The target is ribosomal RNA small subunit methyltransferase I from Alphaproteobacteria, or possibly one domain of it. Its site for this helical minibinder comprises a helix bearing basic and hydrophobic side chains, the loop that follows and a neighbouring strand.

Target sequence: MTQNNTKSEAPHKQGETDKEENSVALQPGLYIVATPIGNIRDITLRALDALRSADLILAEDTRNSKKILIVYDINSSLLSYHEHNAEKRLPFVLKQLRSGKSVVLISDAGTPLISDPGFKLTRAALQNNIDVFPLPGASAVLAGLVKSGLPSDRFMFAGFLPSKSAARKTILKSFKLINATLIFFETGPRVLSCLEDMRDELGDRDVALVRELTKKYEDGIYGSFSDVINNVNEAQPRGEIVLLAGPPKTKQMWNKDDVLSALKIQLPELGLKKASNEISEASGWAKRDVYQMGLSLK

Starting binder sequence: MSAEYRRARRRFERVLRRHGVTEAEIRAAAERYIAALAAGDEETLRELDELDEEVSDAVFLYTLFLKAGESDFFDFLARYLRRR

Predicted starting complex, target first:
Amino acid sequence: MTQNNTKSEAPHKQGETDKEENSVALQPGLYIVATPIGNIRDITLRALDALRSADLILAEDTRNSKKILIVYDINSSLLSYHEHNAEKRLPFVLKQLRSGKSVVLISDAGTPLISDPGFKLTRAALQNNIDVFPLPGASAVLAGLVKSGLPSDRFMFAGFLPSKSAARKTILKSFKLINATLIFFETGPRVLSCLEDMRDELGDRDVALVRELTKKYEDGIYGSFSDVINNVNEAQPRGEIVLLAGPPKTKQMWNKDDVLSALKIQLPELGLKKASNEISEASGWAKRDVYQMGLSLK
Amino acid sequence: MSAEYRRARRRFERVLRRHGVTEAEIRAAAERYIAALAAGDEETLRELDELDEEVSDAVFLYTLFLKAGESDFFDFLARYLRRR
């Protein structure tokens, strides 16, 4: 085989091509693309279009990305882009983007929030007036939330907790009064100690432990912290886990003295009606009861 | 042969020398990768994922070449490297 590569490429740029070559070329810019979290069939049609048409694909870990590219016959250039090479590679990537090229960034398992280089790249693109296009897709956070049966009207994803129990407990204390479903990632070896610290700091909650999301043996363990801890001791789950704790079961009510103290401070500033509204909402006391207490102080 | 072809060849051969592997071994690993993907053979896929990163990259590129059905790996590699 002695064909000249340069010659072959030049004459083949034609305006009318069929099928996949007729897919619209990507607008210049940075495409943030979600990847499957356990089932390769969860990749979106737009993700495949972007991957096929991109001038450059960046991946934090190329192992999973290589599998996607091979299975879907995607020949676009793949370059690793992770914590240890991102600073060196950023100028090159920005040069590609400024020259009008399209760059796709993919993360492993659809968790872009963990990728510090991805965040920094996105920010640099925006600062350079480069368009950023998010392509939605699989999310272990949202899949775990749906499977948990826990309230979804407010939730907070807090990532992995610290590996050291003391640091972990400190952060958990700061979450205790958050009226939302709390969502964490964990691993099999660490999950038991994490659950115990969560029970100690968050108190009684409805809990879900979800694993194997989108896979054949997708599974969940549900109940109180104690129920889930007992099951984990027996089951010894492995791999990546989504832990979810529902909101506090009861709103913490102020004692009467705290309500009275707040009224004494706020009555002169806000008047009885407005002070009663704010204190009722903060204290857990009925508005009528706060109002009556405030009347007794005037 | 183009300058791009010769650069691609030298780059690939340097990886082979550095890791003490042959092109035939890279091709065999790429064929195993294709077969493992088709069969859903997770154990083989995991084994292949544990290769040294440079070797794994070489296997990946060879896999793309084989799936493309092209006749000359270094022509393929030269074009691939140009896109970067």
């Amino acid at each position: 085989m002695t064909q000249n590569n340069t010659k072959s490429e030049a004459p083949h740029k034609q305006g009318e091509t069929d099928k996949e070559e007729n897919s619209v070329a990507l607008q210049p810019g940075l495409y943030i693309v979600a990847t499957p979290i356990g089932n390769i069939r969860d990749i979106t049609l737009r993700a495949l279009d972007a991957l096929r048409s991109a001038d450059l694909i960046l991946a934090e870990d190329t192992r999973n990305s290589k599998k996607i590219l091979i299975v879907y016959d995607i020949n676009s250039s793949l370059l690793s882009y992770h914590e240890h090479n991102a600073e060196k590679r950023l100028p090159f990537v920005l040069k590609q983007l400024r020259s009008g090229k399209s760059v796709v960034l993919i993360s492993d398992a659809g968790t872009p929030l963990i990728s510090d280089p991805g965040f920094k790249l996105t920010r640099a693109a925006l600062q350079n007036n480069i368009d950023v296009f998010p392509l939605p897709g699989a999310s272990a956070v949202l899949a775990g939330l749906v499977k948990s049966g826990l309230p979804s009207d407010r939730f907070m994803f807090a990532g992995f907790l610290p590996s050291k129990s003391a640091a972990r407990k400190t952060i958990l204390k700061s979450f205790k009064l958050i009226n939302a479903t709390l969502i964490f990632f964990e691993t099999g070896p660490r999950v038991l100690s994490c659950l115990e610290d969560m029970r100690d700091e968050l108190g009684d909650r409805d809990v879900a432990l979800v694993r194997e999301l989108t896979k054949k043996y997708e599974d969940g363990i549900y109940g109180s912290f104690s129920d889930v801890i007992n099951n984990v001791n027996e089951a010894q789950p492995r791999g990546e886990i989504v832990l979810l704790a529902g909101p506090p079961k009861t709103k913490q009510m102020w004692n009467k003295d705290d309500v009275l103290s707040a009224l004494k401070i706020q009555l002169p500033e806000l008047g009885l009606k407005k002070a009663s509204n704010e204190i009722s909402e903060a204290s857990g006391w009925a508005k009528r009861d706060v109002y009556q207490m405030g009347l007794s102080l005037k | 042969m183009s300058a791009e072809y010769r650069r691609a060849r030298r780059r690939f051969e340097r990886v082979l020398r550095r890791h003490g592997v042959t092109e035939a071994e890279i091709r065999a690993a790429a064929e195993r990768y294709i077969a493992a993907l088709a069969a859903g053979d997770e154990e083989t896929l995991r084994e292949l994922d544990e290769l040294d990163e440079e070797v794994s990259d070489a296997v990946f590129l060879y896999t793309l070449f084989l799936k493309a059905g092209e006749s000359d790996f270094f022509d393929f590699l030269a074009r691939y490297l140009r896109r970067r």

All structures and outcomes here are computed rather than measured, each verdict reflecting how a structure prediction model rates the interface.

At the start, the binder's second and fourth helices surround target Ile70, binder Asp49 and Asp57 pair with target Lys67 and Lys66 respectively, and the fifth helix lies along target residues 75 to 78. Each trial modifies the working design, meaning the best so far, and is compared with it.

Trial 1 makes the substitutions Tyr33Leu/Ala39Ser/Leu48Phe/Leu81Glu. Of the old residues, only Tyr33 has a steady contact, against target Ile70. The modelled interface improves greatly, and this becomes the working design. Leu33 still meets target Ile70, while Phe48 rests against target Lys66 and Lys67. Binder Leu37 also reaches target Lys67, and binder Arg84 hydrogen-bonds to the backbone of target Leu78. An aromatic ring covering the lysines' hydrocarbon stems plausibly helps, but no substitution can be credited alone.

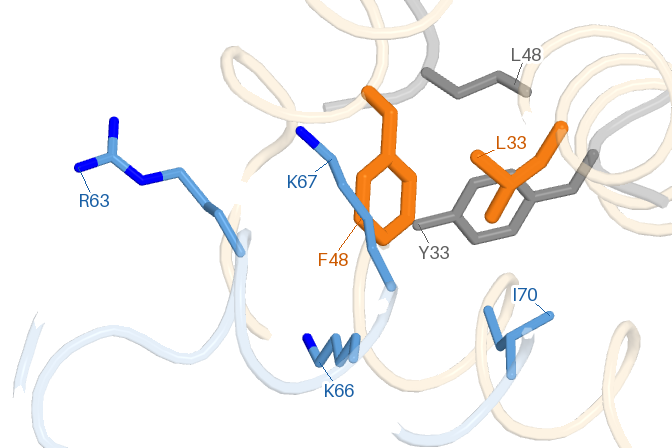
Tyr33Leu and Leu48Phe, with old side chains gray, new ones orange, and target Arg63, Lys66, Lys67 and Ile70 blue. Only one of the repeated predictions is pictured each time, with dashes for its possible hydrogen bonds; the text counts only contacts that most of the models share.

Trial 2 combines Leu45Ala/Phe48Asp/Val59Ile/Lys67Arg. Binder Leu45 grazes target Lys67, Phe48 covers the target lysines, and Val59 has no lasting contact. The binder's own Lys67 bonds to target Asp73 and the Ile70 backbone. The variant scores far below the working design. Arg67 preserves those bonds, but Asp48 trades the lysine packing for a backbone hydrogen bond with target Arg63. Losing the ring is a likely, though unisolated, cause.

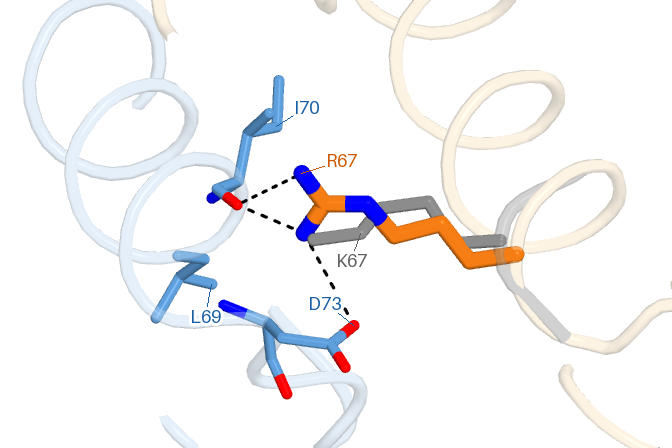
Lys67Arg beside target Leu69, Ile70 and Asp73, with the old binder superposed on the new pose.

Trial 3 introduces Leu33Lys/Glu53Asp/Tyr80Asn/Arg83Met. Leu33 sits against target Ile70, and Glu53 brushes target Lys66, Ser80 and His82. Tyr80 hydrogen-bonds to the target backbone at Ser76 and Leu78, as Arg83 does at Asn75. The set is predicted to be strongly deleterious. The binder cannot be placed reliably, so new contacts are unknown. Charge beside the isoleucine and a shorter reach at binder position 80 could both contribute.

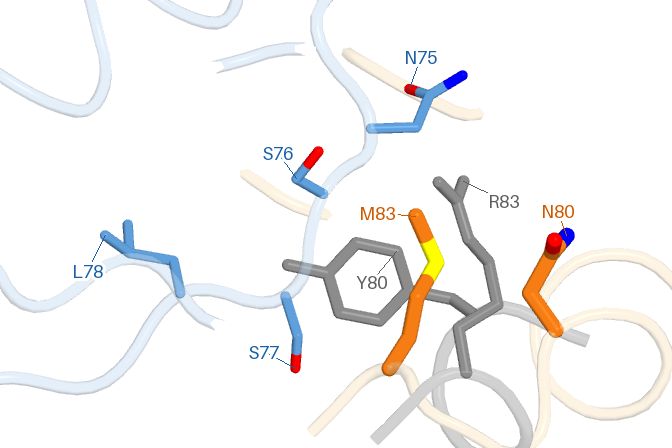
Arg83Met and Tyr80Asn near target Asn75 to Leu78, with the variant superposed on the earlier pose.

Trial 4, Gly20Asn, alters a binder loop residue with no stable target contact. It is predicted to be neutral and is not kept. Asn20 does not engage the target either. Binder Arg84 loses its backbone bond, which suggests that this bond matters little.

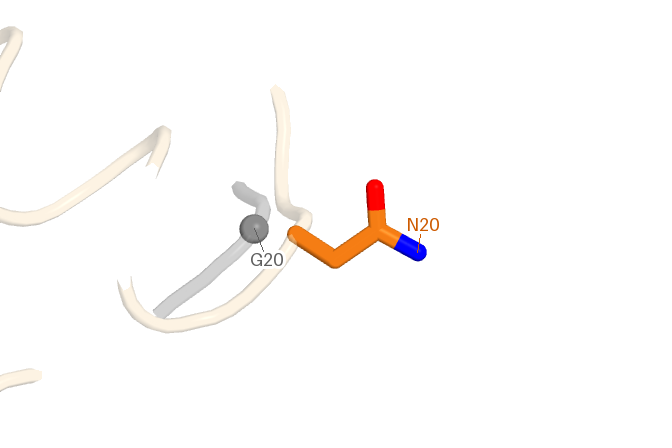
Gly20Asn, with no target residue near enough to draw.

Trial 5, Arg83Tyr, replaces the arginine bonded to the backbone of target Asn75. The variant ranks about level, and Arg83 stays. The tyrosine leans on target Ser77 and hydrogen-bonds to target Lys101, while binder Tyr80 gains a backbone bond with target Ser77 and binder Arg84 loses its own. The exchanged contacts seem to be of similar worth.

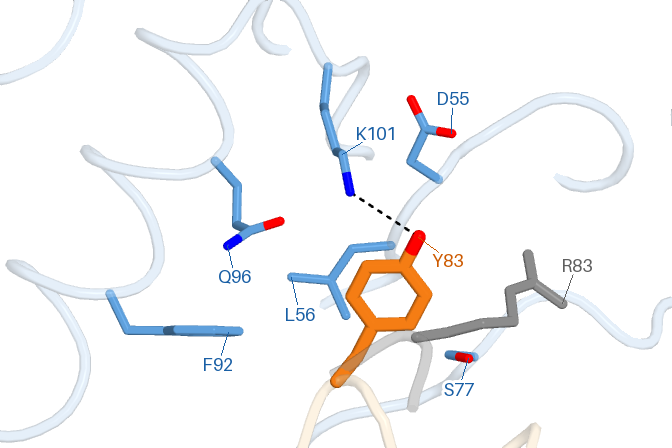
Arg83Tyr among target Asp55, Ser77, Phe92 and Lys101, with the old binder superposed on the new pose.

Trial 6, Glu53Lys, reverses the charge of a residue in faint contact with target Lys66, Ser80 and His82. The modelled interface deteriorates sharply, and no dependable pose emerges. The glutamate may complement this basic part of the target from a distance, whereas lysine would be repelled.

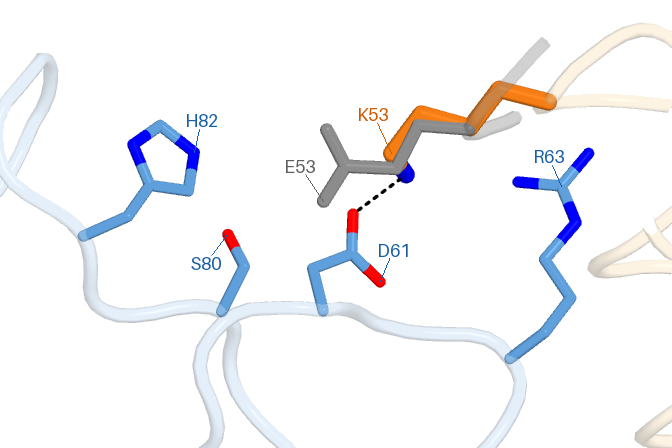
Glu53Lys with target Asp61, Arg63, Ser80 and His82.

Trial 7, Glu53Tyr, puts an uncharged ring at the same lightly engaged position. It ranks far lower. Tyr53 hydrogen-bonds to target Asp61 and lies against Asp61 and Arg63, and binder Phe48, Leu51 and Ser56 also gain contacts with that arginine. These additions do not explain the drop. Both replacements of Glu53 remove a negative charge, which may be what counts.

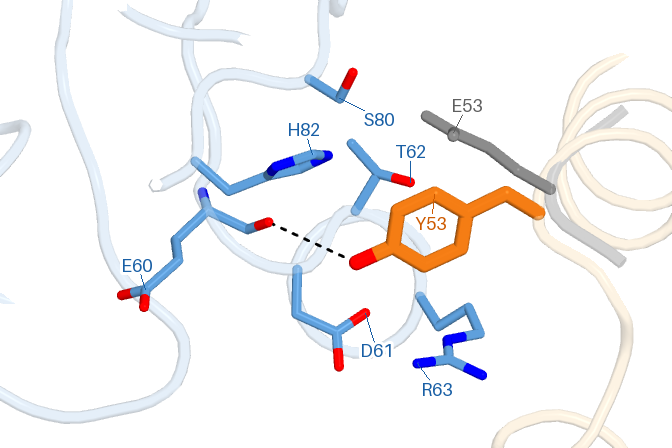
Glu53Tyr with target Glu60 to Arg63, Ser80 and His82.

Trial 8, Leu45Val, shortens a side chain that only just reaches target Lys67. The result is inferior by the score. Val45 makes fuller contact with that lysine, but binder Phe48 loses it, and binder Leu33 leaves target Ile70. The β-branched valine, less suited to a helix, may disturb the surrounding packing.

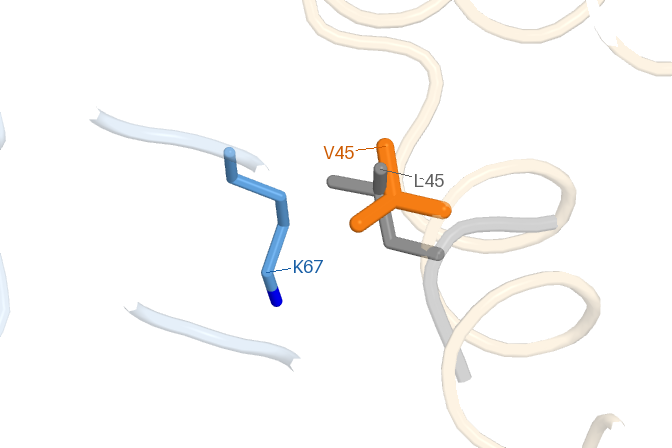
Leu45Val next to target Lys67.

Trial 9, Leu33Glu, puts an acid in place of a leucine resting on target Ile70. It scores below the working design. Glu33 merely skims target Lys67 and Ile70, and binder Phe48 comes off the target lysines. Since both tyrosine and leucine pack here, the position probably needs nonpolar surface.

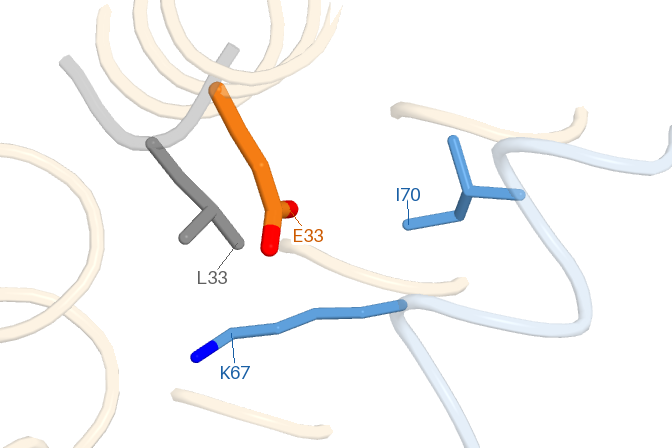
Leu33Glu beside target Lys67 and Ile70.

Trial 10, Tyr80Phe, removes the hydroxyl from the residue bonded to the backbone of target Ser76 and Leu78. The substitution is predicted to be highly deleterious. Phe80 lies against target Asn75, but the hydrogen bonds are gone. The hydroxyl therefore appears to anchor the fifth helix by satisfying exposed backbone groups on the target.

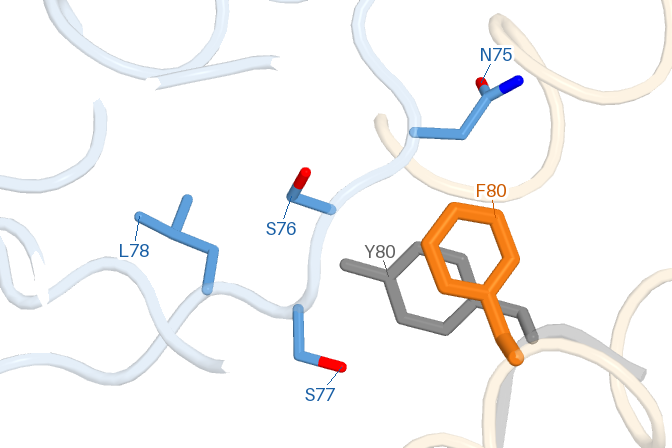
Tyr80Phe alongside target Asn75 to Leu78.

Trial 11, Thr63Ser, takes a methyl group from a residue touching target Ile70. The variant is superior by the score and becomes the working design. Ser63 retains the contact, binder Lys67 adds a hydrogen bond to the backbone of target Val71, and binder Arg84 loses its backbone bond. The smaller side chain may let the fourth helix settle against the end of the target helix.

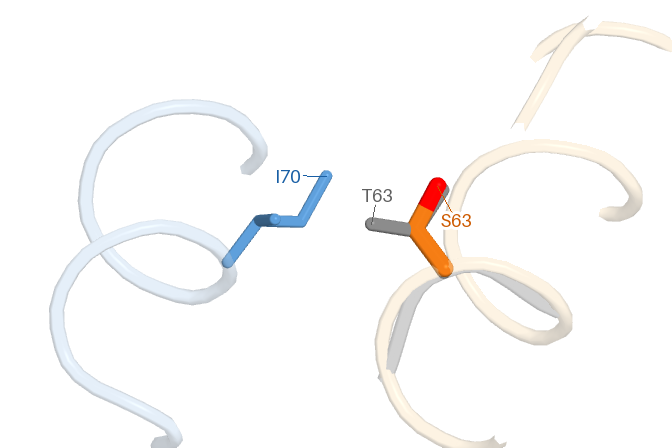
Thr63Ser by target Ile70, with the old binder superposed on the new pose.

Trial 12 applies Glu25Ser/Leu37Glu/Ser56Gly/Phe60Arg. Glu25 has no steady partner, Leu37 covers target Lys67, Ile70 and Val71, and Ser56 hydrogen-bonds to target Lys66. Phe60 nestles among target Lys66, Leu69, Ile70 and Leu78. This design ranks much lower, and its placement is uncertain. Putting charges into the hydrophobic centre is a likely cause, although glycine also removes a hydroxyl and may loosen the helix.

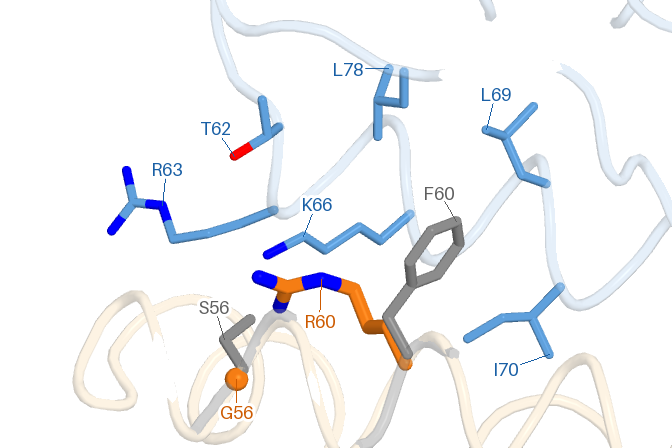
Phe60Arg and Ser56Gly near target Lys66, Leu69, Ile70 and Leu78, with the variant superposed on the earlier pose.

Trial 13 tests Val21Ile/Val59Ile/Ser63Ala/Ala68Arg. Among these, only Ser63 consistently touches the target, at Ile70. The modelled interface deteriorates greatly. Ala63 keeps that contact, and Arg68 forms a salt bridge with target Glu16 and meets target Asn75. However, the binder shifts, and its Phe48 leaves the target lysines. The arginine may draw it out of position, but the substitutions are not tested separately.

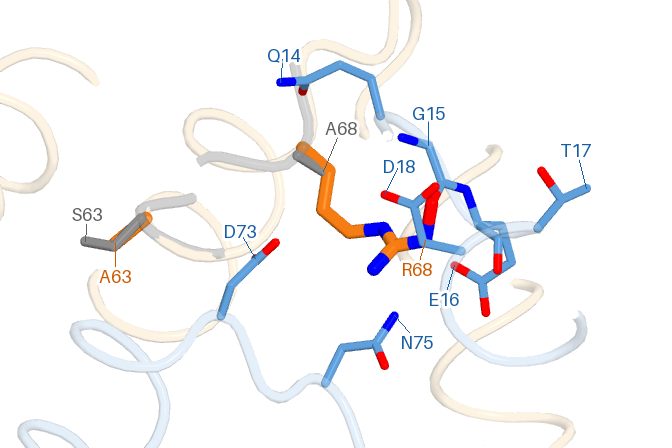
Ala68Arg and Ser63Ala with target Gln14 to Asp18, Asp73 and Asn75.

Trial 14 makes Glu31Tyr/Phe60Ile/Leu66Thr/Lys67Glu. Binder Glu31 and Leu66 lack steady contacts, Phe60 fills the patch around target Leu69 and Ile70, and binder Lys67 bonds to target Asp73 and the Ile70 and Val71 backbone. The variant scores far below the working design and has no trustworthy pose. Glutamate would be expected to repel target Asp73 and cannot donate to backbone carbonyls, while isoleucine may underfill the ring's space. Either could contribute.

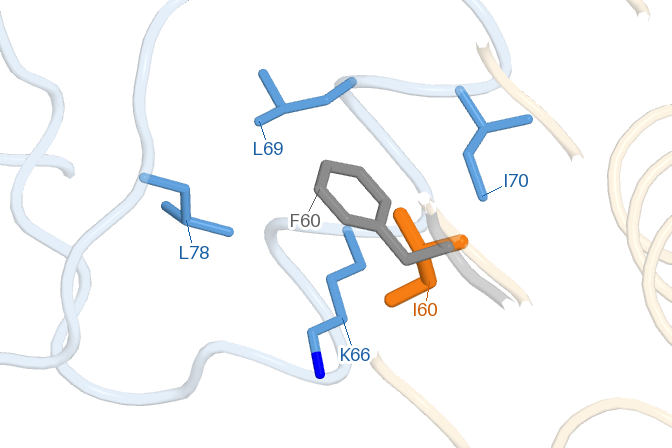
Phe60Ile near target Lys66, Leu69, Ile70 and Leu78, with the variant superposed on the earlier pose.

Trial 15 combines Ala35Gln/Ala68Gln/Tyr80Trp/Arg84Gln. Neither alanine steadily engages the target, Tyr80 lies on target Asn75 while bonding to the Ser76 and Leu78 backbone, and Arg84 grazes target Ser77. The result is far inferior by the score. Gln68 hydrogen-bonds to target Asn75 and Gln84 meets target Ser77, but Trp80 only brushes target Asn75 and Ser76. The pose moves, and target Arg63 exchanges packing with binder Asp49 for a backbone bond with binder Leu51. Losing the tyrosine's bonds probably contributes, as with Tyr80Phe.

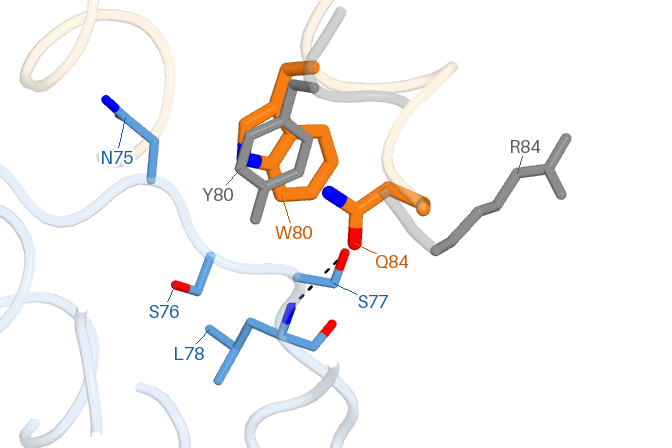
Tyr80Trp and Arg84Gln alongside target Asn75 to Leu78.

The best design overall comes from trial 11 and carries Tyr33Leu/Ala39Ser/Leu48Phe/Thr63Ser/Leu81Glu. It ranks far higher than the start, and its interface is predicted with confidence.

Final binder sequence: MSAEYRRARRRFERVLRRHGVTEAEIRAAAERLIAALASGDEETLREFDELDEEVSDAVFLYSLFLKAGESDFFDFLARYERRR

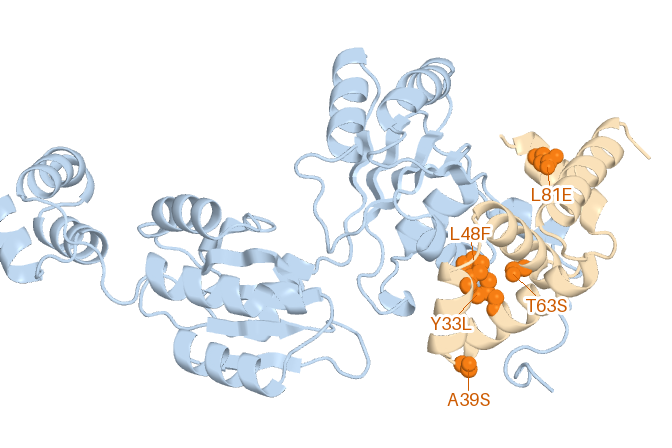
The final complex, with the target pale blue, the binder pale orange and side chains that differ from the start as orange spheres.

The predictions favor a binder that encloses target Ile70 with the nonpolar Leu33, Leu37, Phe60 and Leu64, together with a small serine at position 63. Against the target's basic residues, they favor binder Phe48 over the lysine stems, supported by Leu45, with Asp49, Ser56 and Asp57 as polar partners and Glu53 nearby. Binder position 67 appears to suit a positive hydrogen-bond donor facing target Asp73, and position 80 a tyrosine whose hydroxyl reaches the target backbone. Support is most direct at binder positions 33, 45, 53, 63 and 80, which are varied singly; the rest is inferred from contacts or combined substitutions. Binder positions 20 and 83 tolerate the replacements tried.

The predictions disfavor charges in the hydrophobic centre, valine at binder position 45, and loss of the Glu53 charge or the Tyr80 hydroxyl. They also give little reason to pursue extra polar contacts at the rim when the central packing is displaced.